# Side-chain swaps in a minibinder against FliW

The target is the flagellar assembly factor FliW from Bacillota.

Target sequence: MKIESTRFGTLDVAPEQIIHFPHGIPGFLGEKAFVHLPHDENSPFSFLQSTAEADLSFLLIDPFSFIPEYEFVLSDEMAGELELSEENPPQVFLIGTVREKITDMTVNLLAPIVVNRNKSIGRQIILDKTEYSIRHKLFSEAKASETPEGGK

Starting binder: GERRVRFRKNGEIEYIDEDDEGDGVVPTFSIENWTPEQIRDFLYILPRKYARQLLEYLLSAGYNIEELDIDLDYLQ

Structure prediction before any mutation:
């Protein structure tokens, strides 16, 4: 399958790289199919590129490579809807958002993308009962600016 | 109450009760705690604009760029 990407140009992608999002992704509900583009087999970083919109891609981060204690809890119903089990464990990604400056980058720890790779089905899930942040800052403010924001 | 399912590293699954605290704290998710390999991988996956900004940050923060084993020709 050939897709267009503003970042990657024309891509010839294998069906196994395509993840279907029957419910879309919050903010992009019309986008139902994305290609997963890893940097390499061992990189914790990858991209989720829309098959339909060349300008739409998400930076993905494997949480377990950086936060060994990362965990999330789903209701039995949600785990069942995603068809997750010990024989079919999820693949998990966090979305990173870069704005004007890389040092303002945030990572959404509260809403992981959870993927059933055997079915190539994914869903972004907003966790409950957790103190994870939607906009977790990747860079320390002391390192990211000349003068720290706020006084006290 | 209702049964919940906890997912952890490597696909570990645990069935838990509603009263379980569940999710943990994130003590080390900041770039200053990343390995050189993680930083290098991050730099290589960014669009060049942001990769250059990251390189400038790393230099200003005192990182030894040679120890990161970065191909500077890739960044222009």
């Amino acid at each position: 399958m050939k897709i267009e990407s503003t970042r990657f140009g024309t891509l010839d992608v294998a069906p196994e790289q395509i993840i279907h999002f029957p419910h879309g992704i919050p903010g992009f509900l019309g986008e139902k199919a994305f290609v997963h583009l890893p940097h390499d087999e061992n990189s914790p970083f990858s991209f989720l590129q829309s098959t339909a919109e060349a300008d739409l891609s998400f930076l993905l981060i494997d949480p377990f490579s950086f936060i060994p204690e990362y965990e999330f809890v789903l209701s039995d119903e949600m785990a069942g809807e995603l068809e997750l089990s010990e024989e079919n464990p999820p693949q998990v990604f966090l979305i990173g958002t870069v704005r004007e400056k890389i040092t303002d980058m945030t990572v959404n720890l509260l809403a992981p993308i959870v993927v059933n790779r055997n079915k190539s089905i994914g869903r972004q899930i907003i966790l409950d009962k957790t103190e994870y942040s939607i906009r977790h800052k990747l860079f320390s403010e002391a390192k990211a600016s000349e003068t720290p924001e706020g006084g006290k | 109450g209702e049964r919940r399912v906890r997912f952890r590293k490597n696909g570990e699954i645990e069935y838990i009760d509603e009263d379980d605290e569940g999710d943990g704290v994130v003590p080390t998710f900041s770039i200053e705690n990343w390995t050189p390999e993680q930083i290098r991988d991050f730099l290589y996956i960014l669009p060049r604009k942001y990769a250059r900004q990251l390189l400038e940050y790393l230099l200003s923060a005192g990182y030894n760029i040679e120890e990161l084993d970065i191909d500077l020709d890739y960044l222009q």

Every structure and binding outcome here is predicted, and none comes from measurement.

## Step 1: K9P, I13F, E21R, D23E

Binder strand residues Lys9 and Ile13 contact target Phe64 and Glu86, respectively. In a binder loop, Glu21 grazes target Lys129 and Asp23 sits near the like-charged target Glu71. Predicted binding by the variant trails that of the parent sequence, the best design so far.

Pro9 keeps its contact and Arg21 stays marginal, while Phe13 and Glu23 find no steady partner. The binder's first strand slips: Arg3 loses its backbone hydrogen bond, and Val5 bonds to target Phe72 instead of Leu74. This altered pairing may explain the decline.

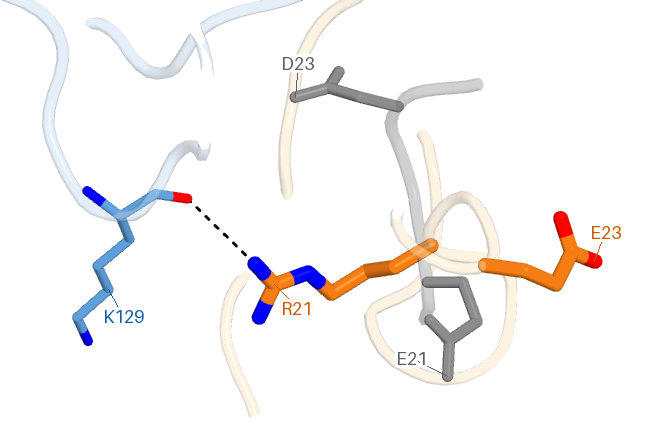
D23E and E21R near target Lys129, with old side chains gray, new ones orange and target residues blue. In every panel, a dashed line is a polar contact in that particular model; a bond that most other predictions lack is treated as absent in the text.

## Step 2: V5F, G24F, E32Y, Q53L

Binder Val5 pairs its backbone with target Leu74 and touches Ala79. Binder loop residues Gly24 and Glu32 skim the target, while helical Gln53 hydrogen-bonds to target Ile102's backbone. What happens to predicted binding is that it falls sharply.

No reliable complex emerges. Three added rings may crowd the interface, and leucine cannot make glutamine's side-chain hydrogen bond.

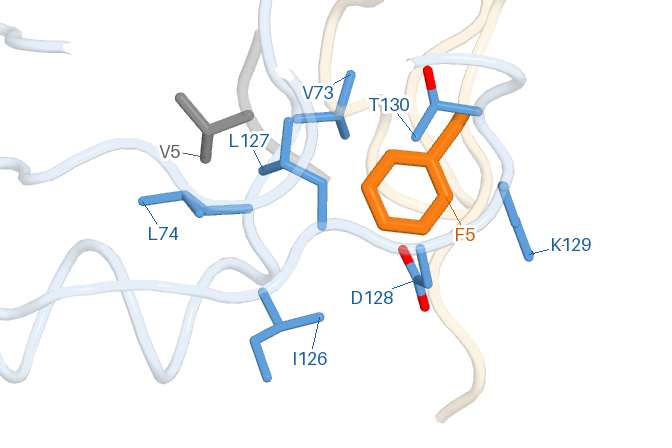
V5F beside target Val73, Leu74 and Ile126.

## Step 3: R4Q, F7W, K9R, L46R

On the binder's first strand, Arg4 forms a salt bridge with target Asp128, Phe7 lies among target Phe72, Leu74, Ala79, Leu84 and Pro90, and Lys9 meets target Phe64. Binder loop residue Leu46 touches target Ile102. Modelled binding after these swaps deteriorates severely.

The binder's placement becomes uncertain. Tryptophan may overfill its hydrophobic site, and Arg46 puts charge where a nonpolar contact was.

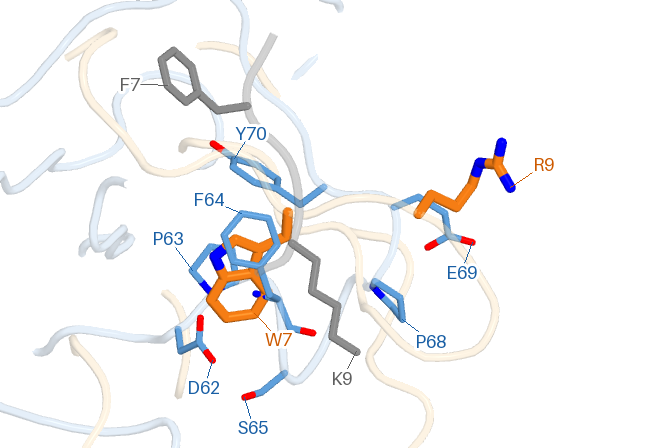
F7W and K9R near target Phe64, Pro68 and Tyr70.

## Step 4: R4Y, I13F, G24A

Besides its salt bridge, binder Arg4 touches target Val73 and lies near the positive Lys129. Binder Ile13 meets target Glu86, and Gly24 brushes target Tyr132. These swaps on the binder leave predicted binding flat, and the parent sequence stays.

Tyr4 covers target Val73, Leu74 and Ser75, Phe13 spans target Leu84 to Glu86, and Ala24 rests on target Tyr132. Added packing may offset the lost salt bridge.

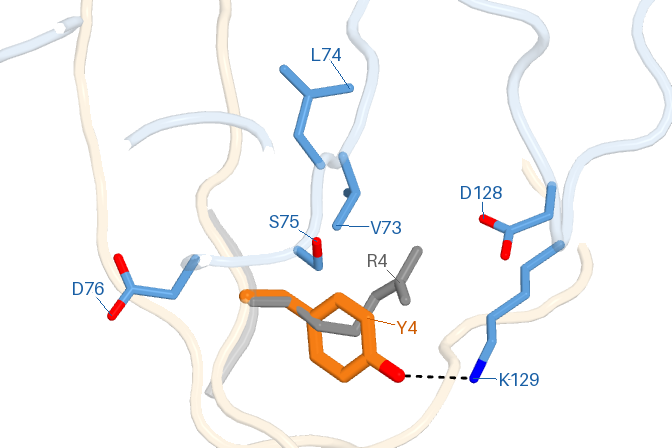
R4Y among target Val73, Ser75, Asp128 and Lys129.

## Step 5: K9S, F42Y, I45V

Binder Lys9 touches target Phe64. In the binder's first helix, Phe42 contacts target Phe45, Ile102, Met105 and Leu138, while Ile45 reaches target His39, Phe45, Phe47 and Leu59. Following the swaps, the complex shows greatly impaired predicted binding.

The model finds no convincing arrangement. Burying tyrosine's hydroxyl among nonpolar groups could be costly, though that swap is not tested alone.

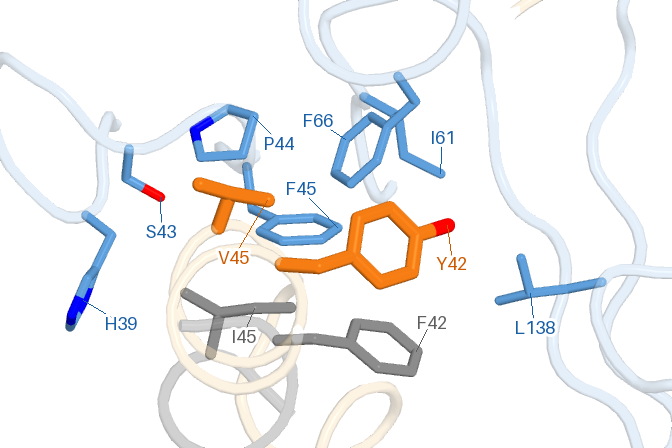
F42Y and I45V near target His39, Phe45 and Leu138.

## Step 6: R4Y, G22E, D23I

Binder Arg4 bridges to target Asp128. In the binder loop, Gly22 has no steady partner and Asp23 lies near target Glu71. Per the model, these swaps probably leave recognition unchanged, and the parent sequence is retained.

Tyr4 repeats its earlier packing. Ile23 contacts target Glu71 to Val73, Thr130 and Tyr132, and its backbone hydrogen-bonds to target Lys129 and Thr130. Glu22, however, approaches target Glu131, so a new repulsion may cancel the gains.

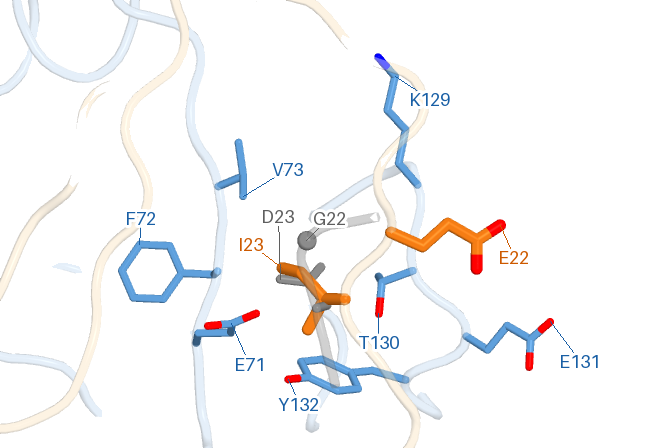
D23I and G22E near target Val73, Thr130, Glu131 and Tyr132.

## Step 7: F7I, F42L, I45A, Y50L

Binder Phe7 occupies the site around target Phe72 and Leu74, while binder Phe42 and Ile45 both lean on target Phe45. Tyr50, in the binder's second helix, touches target Val98 and Ile102 and hydrogen-bonds to the Arg99 backbone. Predicted binding by this variant surpasses that of the parent sequence, which it now replaces.

Each smaller side chain keeps a core of target contacts: Ile7 with Phe72, Leu74 and Pro90; Leu42 with Phe45 and Met105; Ala45 with Phe45; and Leu50 with Val98 and Ile102. Less bulk may let the binder seat more comfortably, but the credit belongs to the set.

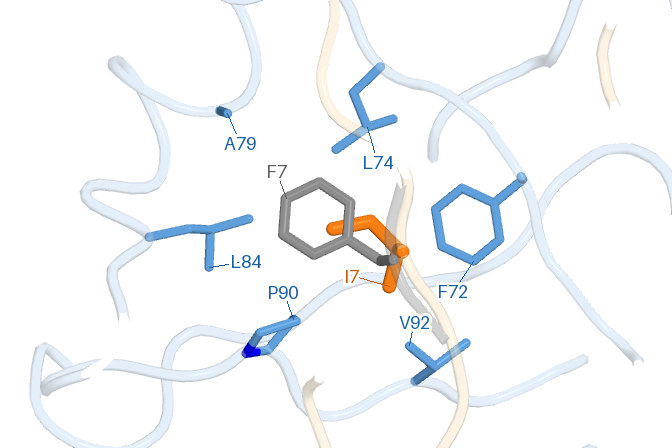
F7I among target Phe72, Leu74, Leu84 and Pro90.

## Step 8: V26L, D41Q, Y44Q, P47K

Binder loop residues Val26 and Pro47 touch target Ile67 and Arg7, respectively. In the binder's first helix, Asp41 lies against target Ser43 to Phe45, and Tyr44's backbone bonds to target His39. With these swaps, predicted binding goes far down.

No dependable structure results. Lys47 gives up proline's rigidity and could repel target Arg7.

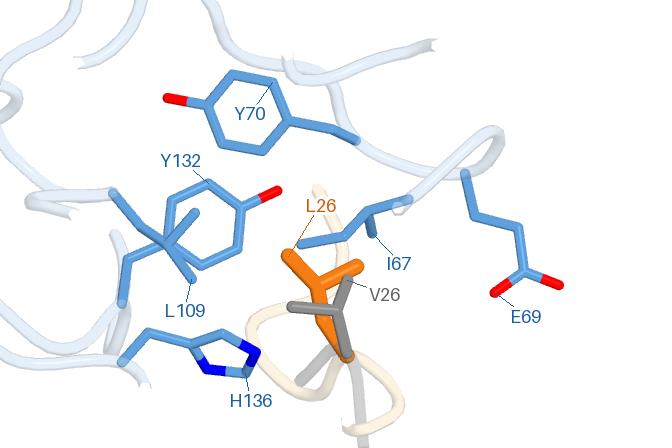
V26L near target Ile67, Leu109 and Tyr132.

## Step 9: R6L, I13L, E32P, L42F

Binder Arg6 and Glu32 make only glancing contacts. Binder Ile13 meets target Leu84, Ser85 and Pro90, and binder Leu42 meets target Phe45 and Met105. Computed binding after the swaps deteriorates markedly.

The docking is unresolved. Pro32 might distort its loop; Phe42 is a less obvious culprit, since the starting binder accommodates it.

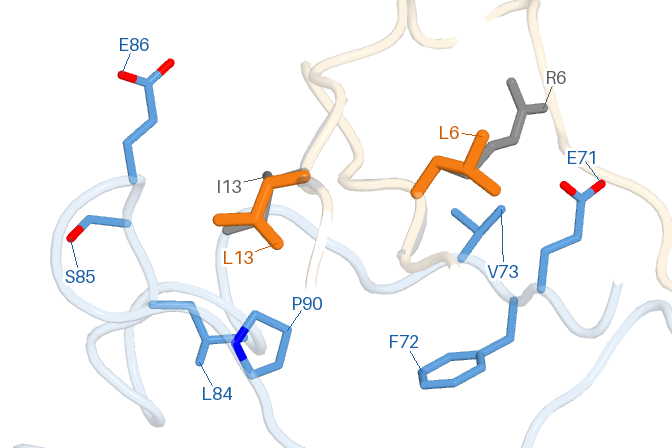
I13L and R6L near target Glu71, Val73, Leu84 and Pro90.

## Step 10: Y15E, L42M, A45R, Y57F

Binder strand residue Tyr15 grazes target Leu84. On the binder's helices, Leu42 and Ala45 contact target Phe45, and Tyr57 contacts target Thr103 and Phe139. These swaps on the binder send predicted binding steeply down.

The model cannot place the variant with confidence. A long, charged arginine plausibly fits poorly in alanine's nonpolar niche.

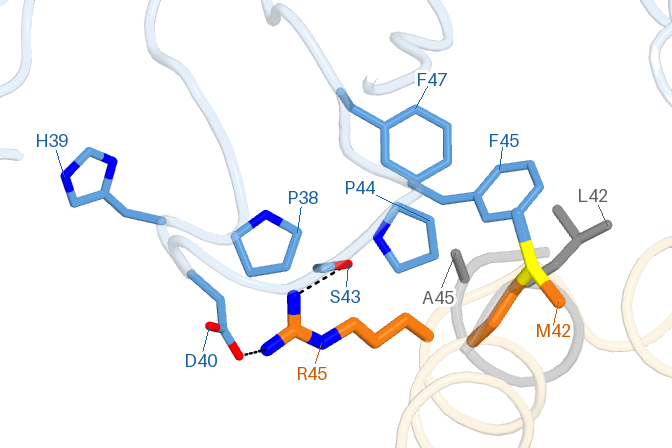
A45R and L42M near target His39, Phe45 and Phe47.

## Step 11: R3K, R6N, Y44L

Binder Arg3 and Tyr44 hydrogen-bond through their backbones to target Asp76 and His39, respectively, while binder Arg6 skims target Glu71 to Val73. Following the swaps, the modelled complex shows badly impaired binding.

No credible binding mode remains. The old contacts, backbone-mediated or faint, do not explain so large a loss.

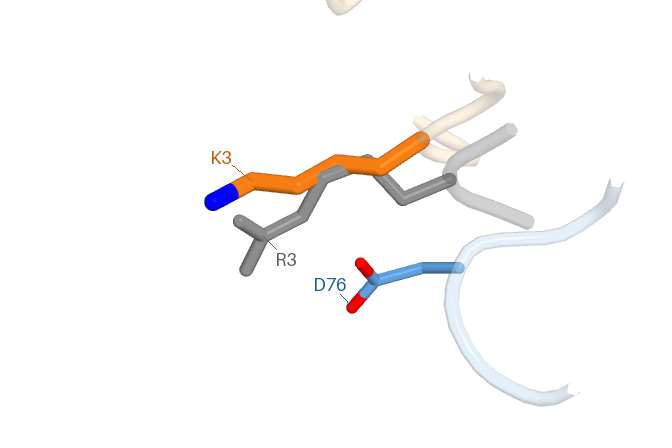
R3K beside target Asp76.

## Step 12: V5Y, I7V, K9I

Along the binder's first strand, Val5 touches target Ala79, Ile7 touches target Phe72, Leu74 and Pro90, and Lys9 touches target Phe64. Per the model, the swaps probably impair recognition severely.

The complex is poorly defined. As in step 2, a ring at position 5 may obstruct strand pairing, while Val7 may underfill its site.

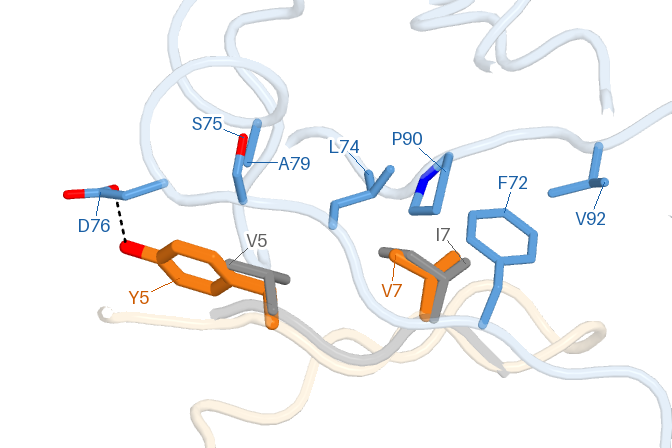
I7V and V5Y near target Phe72, Leu74 and Ala79.

## Step 13: E21I, G24A, T28N

In the binder's long loop, Glu21 contacts target Val73 and Lys129, Gly24 brushes target Thr130 and Tyr132, and Thr28 has no steady partner. Predicted binding by the variant exceeds that of the parent sequence, and all three swaps carry forward.

Ile21 offers target Val73 a nonpolar neighbor, Ala24 settles against target Tyr132, and Asn28 stays unengaged. Binder Arg3 trades its backbone bond with target Asp76 for a salt bridge. Better loop packing may help, though G24A also appears in the neutral step 4.

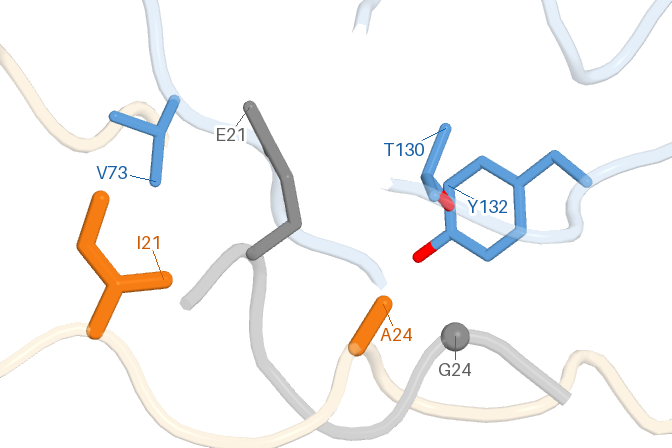
E21I and G24A beside target Val73, Thr130 and Tyr132.

## Step 14: I7L, F29L, Y44R, L50F

Binder loop residue Phe29 nestles among target Phe66, Ile67, Val107, Leu109 and His136, hydrogen-bonding to the last. Binder Ile7, Tyr44 and Leu50 engage the target around Phe72, His39 and Ile102, respectively. What happens to predicted binding is a large drop.

Leu7 and Arg44 preserve the old contacts. Leu29 gains target Leu138 but loses Leu109 and the hydrogen bond, and Phe50 loses target Ile102. Poorer fit at these two sites may be responsible.

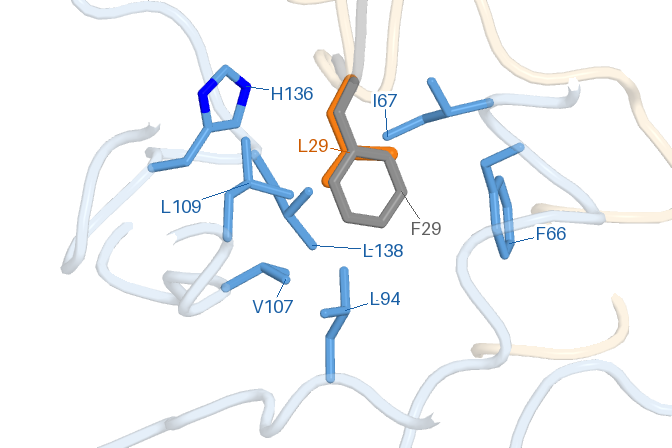
F29L among target Phe66, Val107, Leu109 and His136.

## Step 15: K9A, P27V, W34M

Binder Lys9 touches target Phe64 and Pro68. In the binder loop, Pro27 meets target Ile67, Leu109 and Tyr132, and Trp34 covers target Phe45, Phe66 and Leu138. Predicted binding after these swaps deteriorates greatly.

No trustworthy fit appears. Losing both proline's constraint and tryptophan's broad face may loosen the loop.

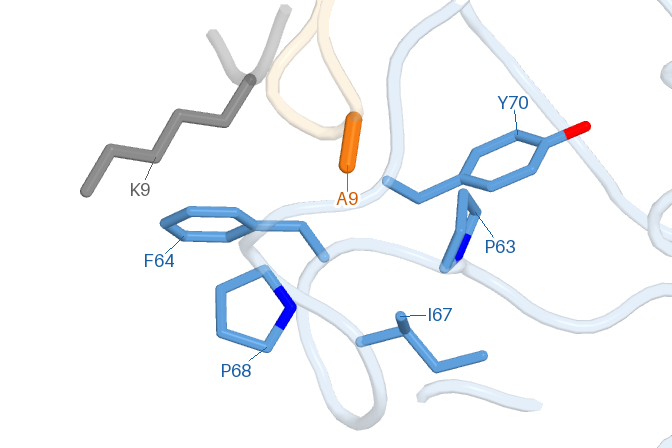
K9A near target Phe64, Pro68 and Tyr70.

## Step 16: E18I, A24T, D41E

Binder loop residues Glu18 and Ala24 graze target Lys129 and rest on target Tyr132, respectively. Binder Asp41 lies along target Ser43 to Phe45. These swaps on the binder bring predicted binding down.

Ile18 and Thr24 reproduce the old contacts. Glu41 adds a hydrogen bond to target Ser43 but approaches target Asp40, and that repulsion may outweigh the bond.

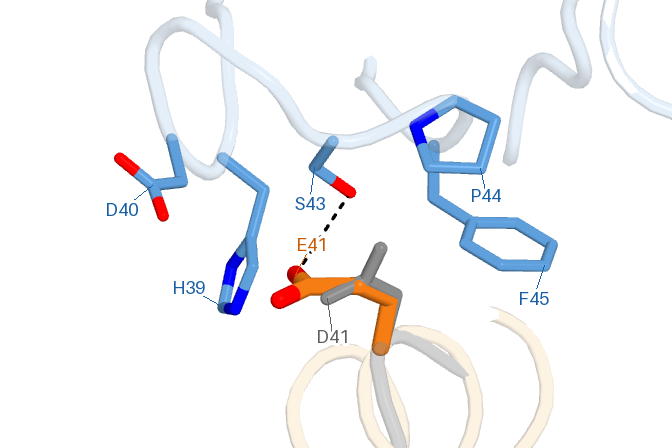
D41E near target Asp40, Ser43 and Phe45.

## Step 17: I7Y, W34M, D41S, A45V

Binder Ile7 sits by target Phe72 and Leu74, while binder Trp34, Asp41 and Ala45 all touch target Phe45. Following the swaps, the complex shows weaker predicted binding.

Tyr7 adds target Leu84, and Val45 adds target His39, Phe47 and Leu59. However, Met34 retains only target Phe66, and Ser41 only target Phe45. The added bulk apparently fails to compensate for these losses.

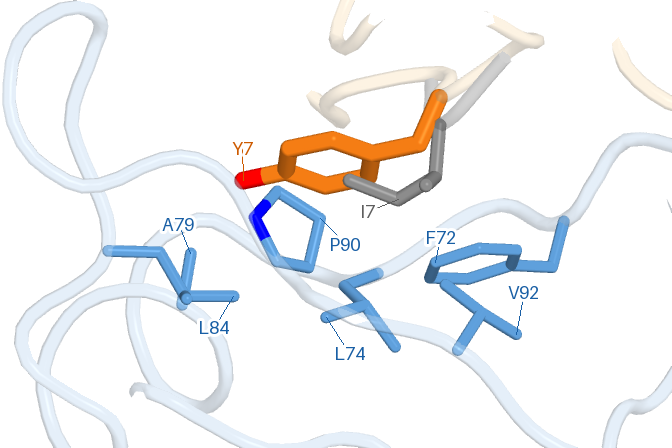
I7Y among target Phe72, Leu74, Leu84 and Pro90.

## Step 18: D41N, L42M, L46Y, P47S

Binder Asp41 and Leu42 adjoin target Phe45. In the following binder loop, Leu46 touches target Ile102 and Pro47 touches target Arg7. Per the model, these swaps probably impair recognition heavily.

The binder's position is again indeterminate. Replacing proline and enlarging its neighbor may disturb the turn between the helices.

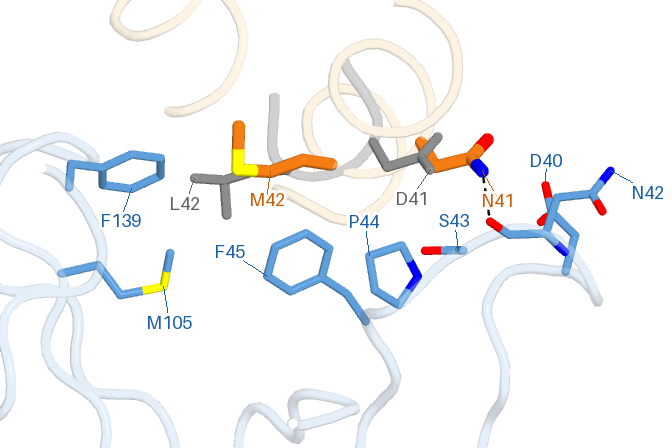
D41N and L42M near target Asp40, Phe45 and Met105.

## What FliW asks of a binder

The best design comes from step 13 and carries F7I, E21I, G24A, T28N, F42L, I45A and Y50L. Its interface is confidently modelled, and its predicted binding exceeds the starting binder's.

Final binder: GERRVRIRKNGEIEYIDEDDIGDAVVPNFSIENWTPEQIRDLLYALPRKLARQLLEYLLSAGYNIEELDIDLDYLQ

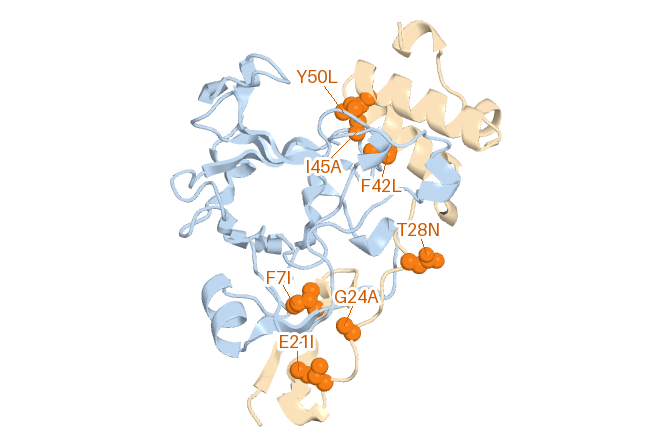
The final complex, with the target pale blue, the binder pale orange and changed side chains as orange spheres.

The predictions favor a binder strand paired with target Phe72 and Leu74, using compact Val5 and Ile7, with arginines at 3, 6 and 8 to meet target Asp76 and Glu71. In the binder loop, they favor nonpolar Ile21, small Ala24, rigid Pro27, and aromatic Phe29 and Trp34, covering target Val73, Tyr132 and the hydrophobic surface around Phe66. On the helices, they favor modest aliphatic side chains: Leu42 and Ala45 against target Phe45, and Leu50 against target Val98 and Ile102.

The same predictions discourage rings at binder position 5, charge at 45 or 46, acids reaching toward target Asp40, and replacing Lys9, Trp34, Asp41 or Pro47. Because every swap is tested in company, these preferences remain inferences, but together they suggest that fit matters more than added contact.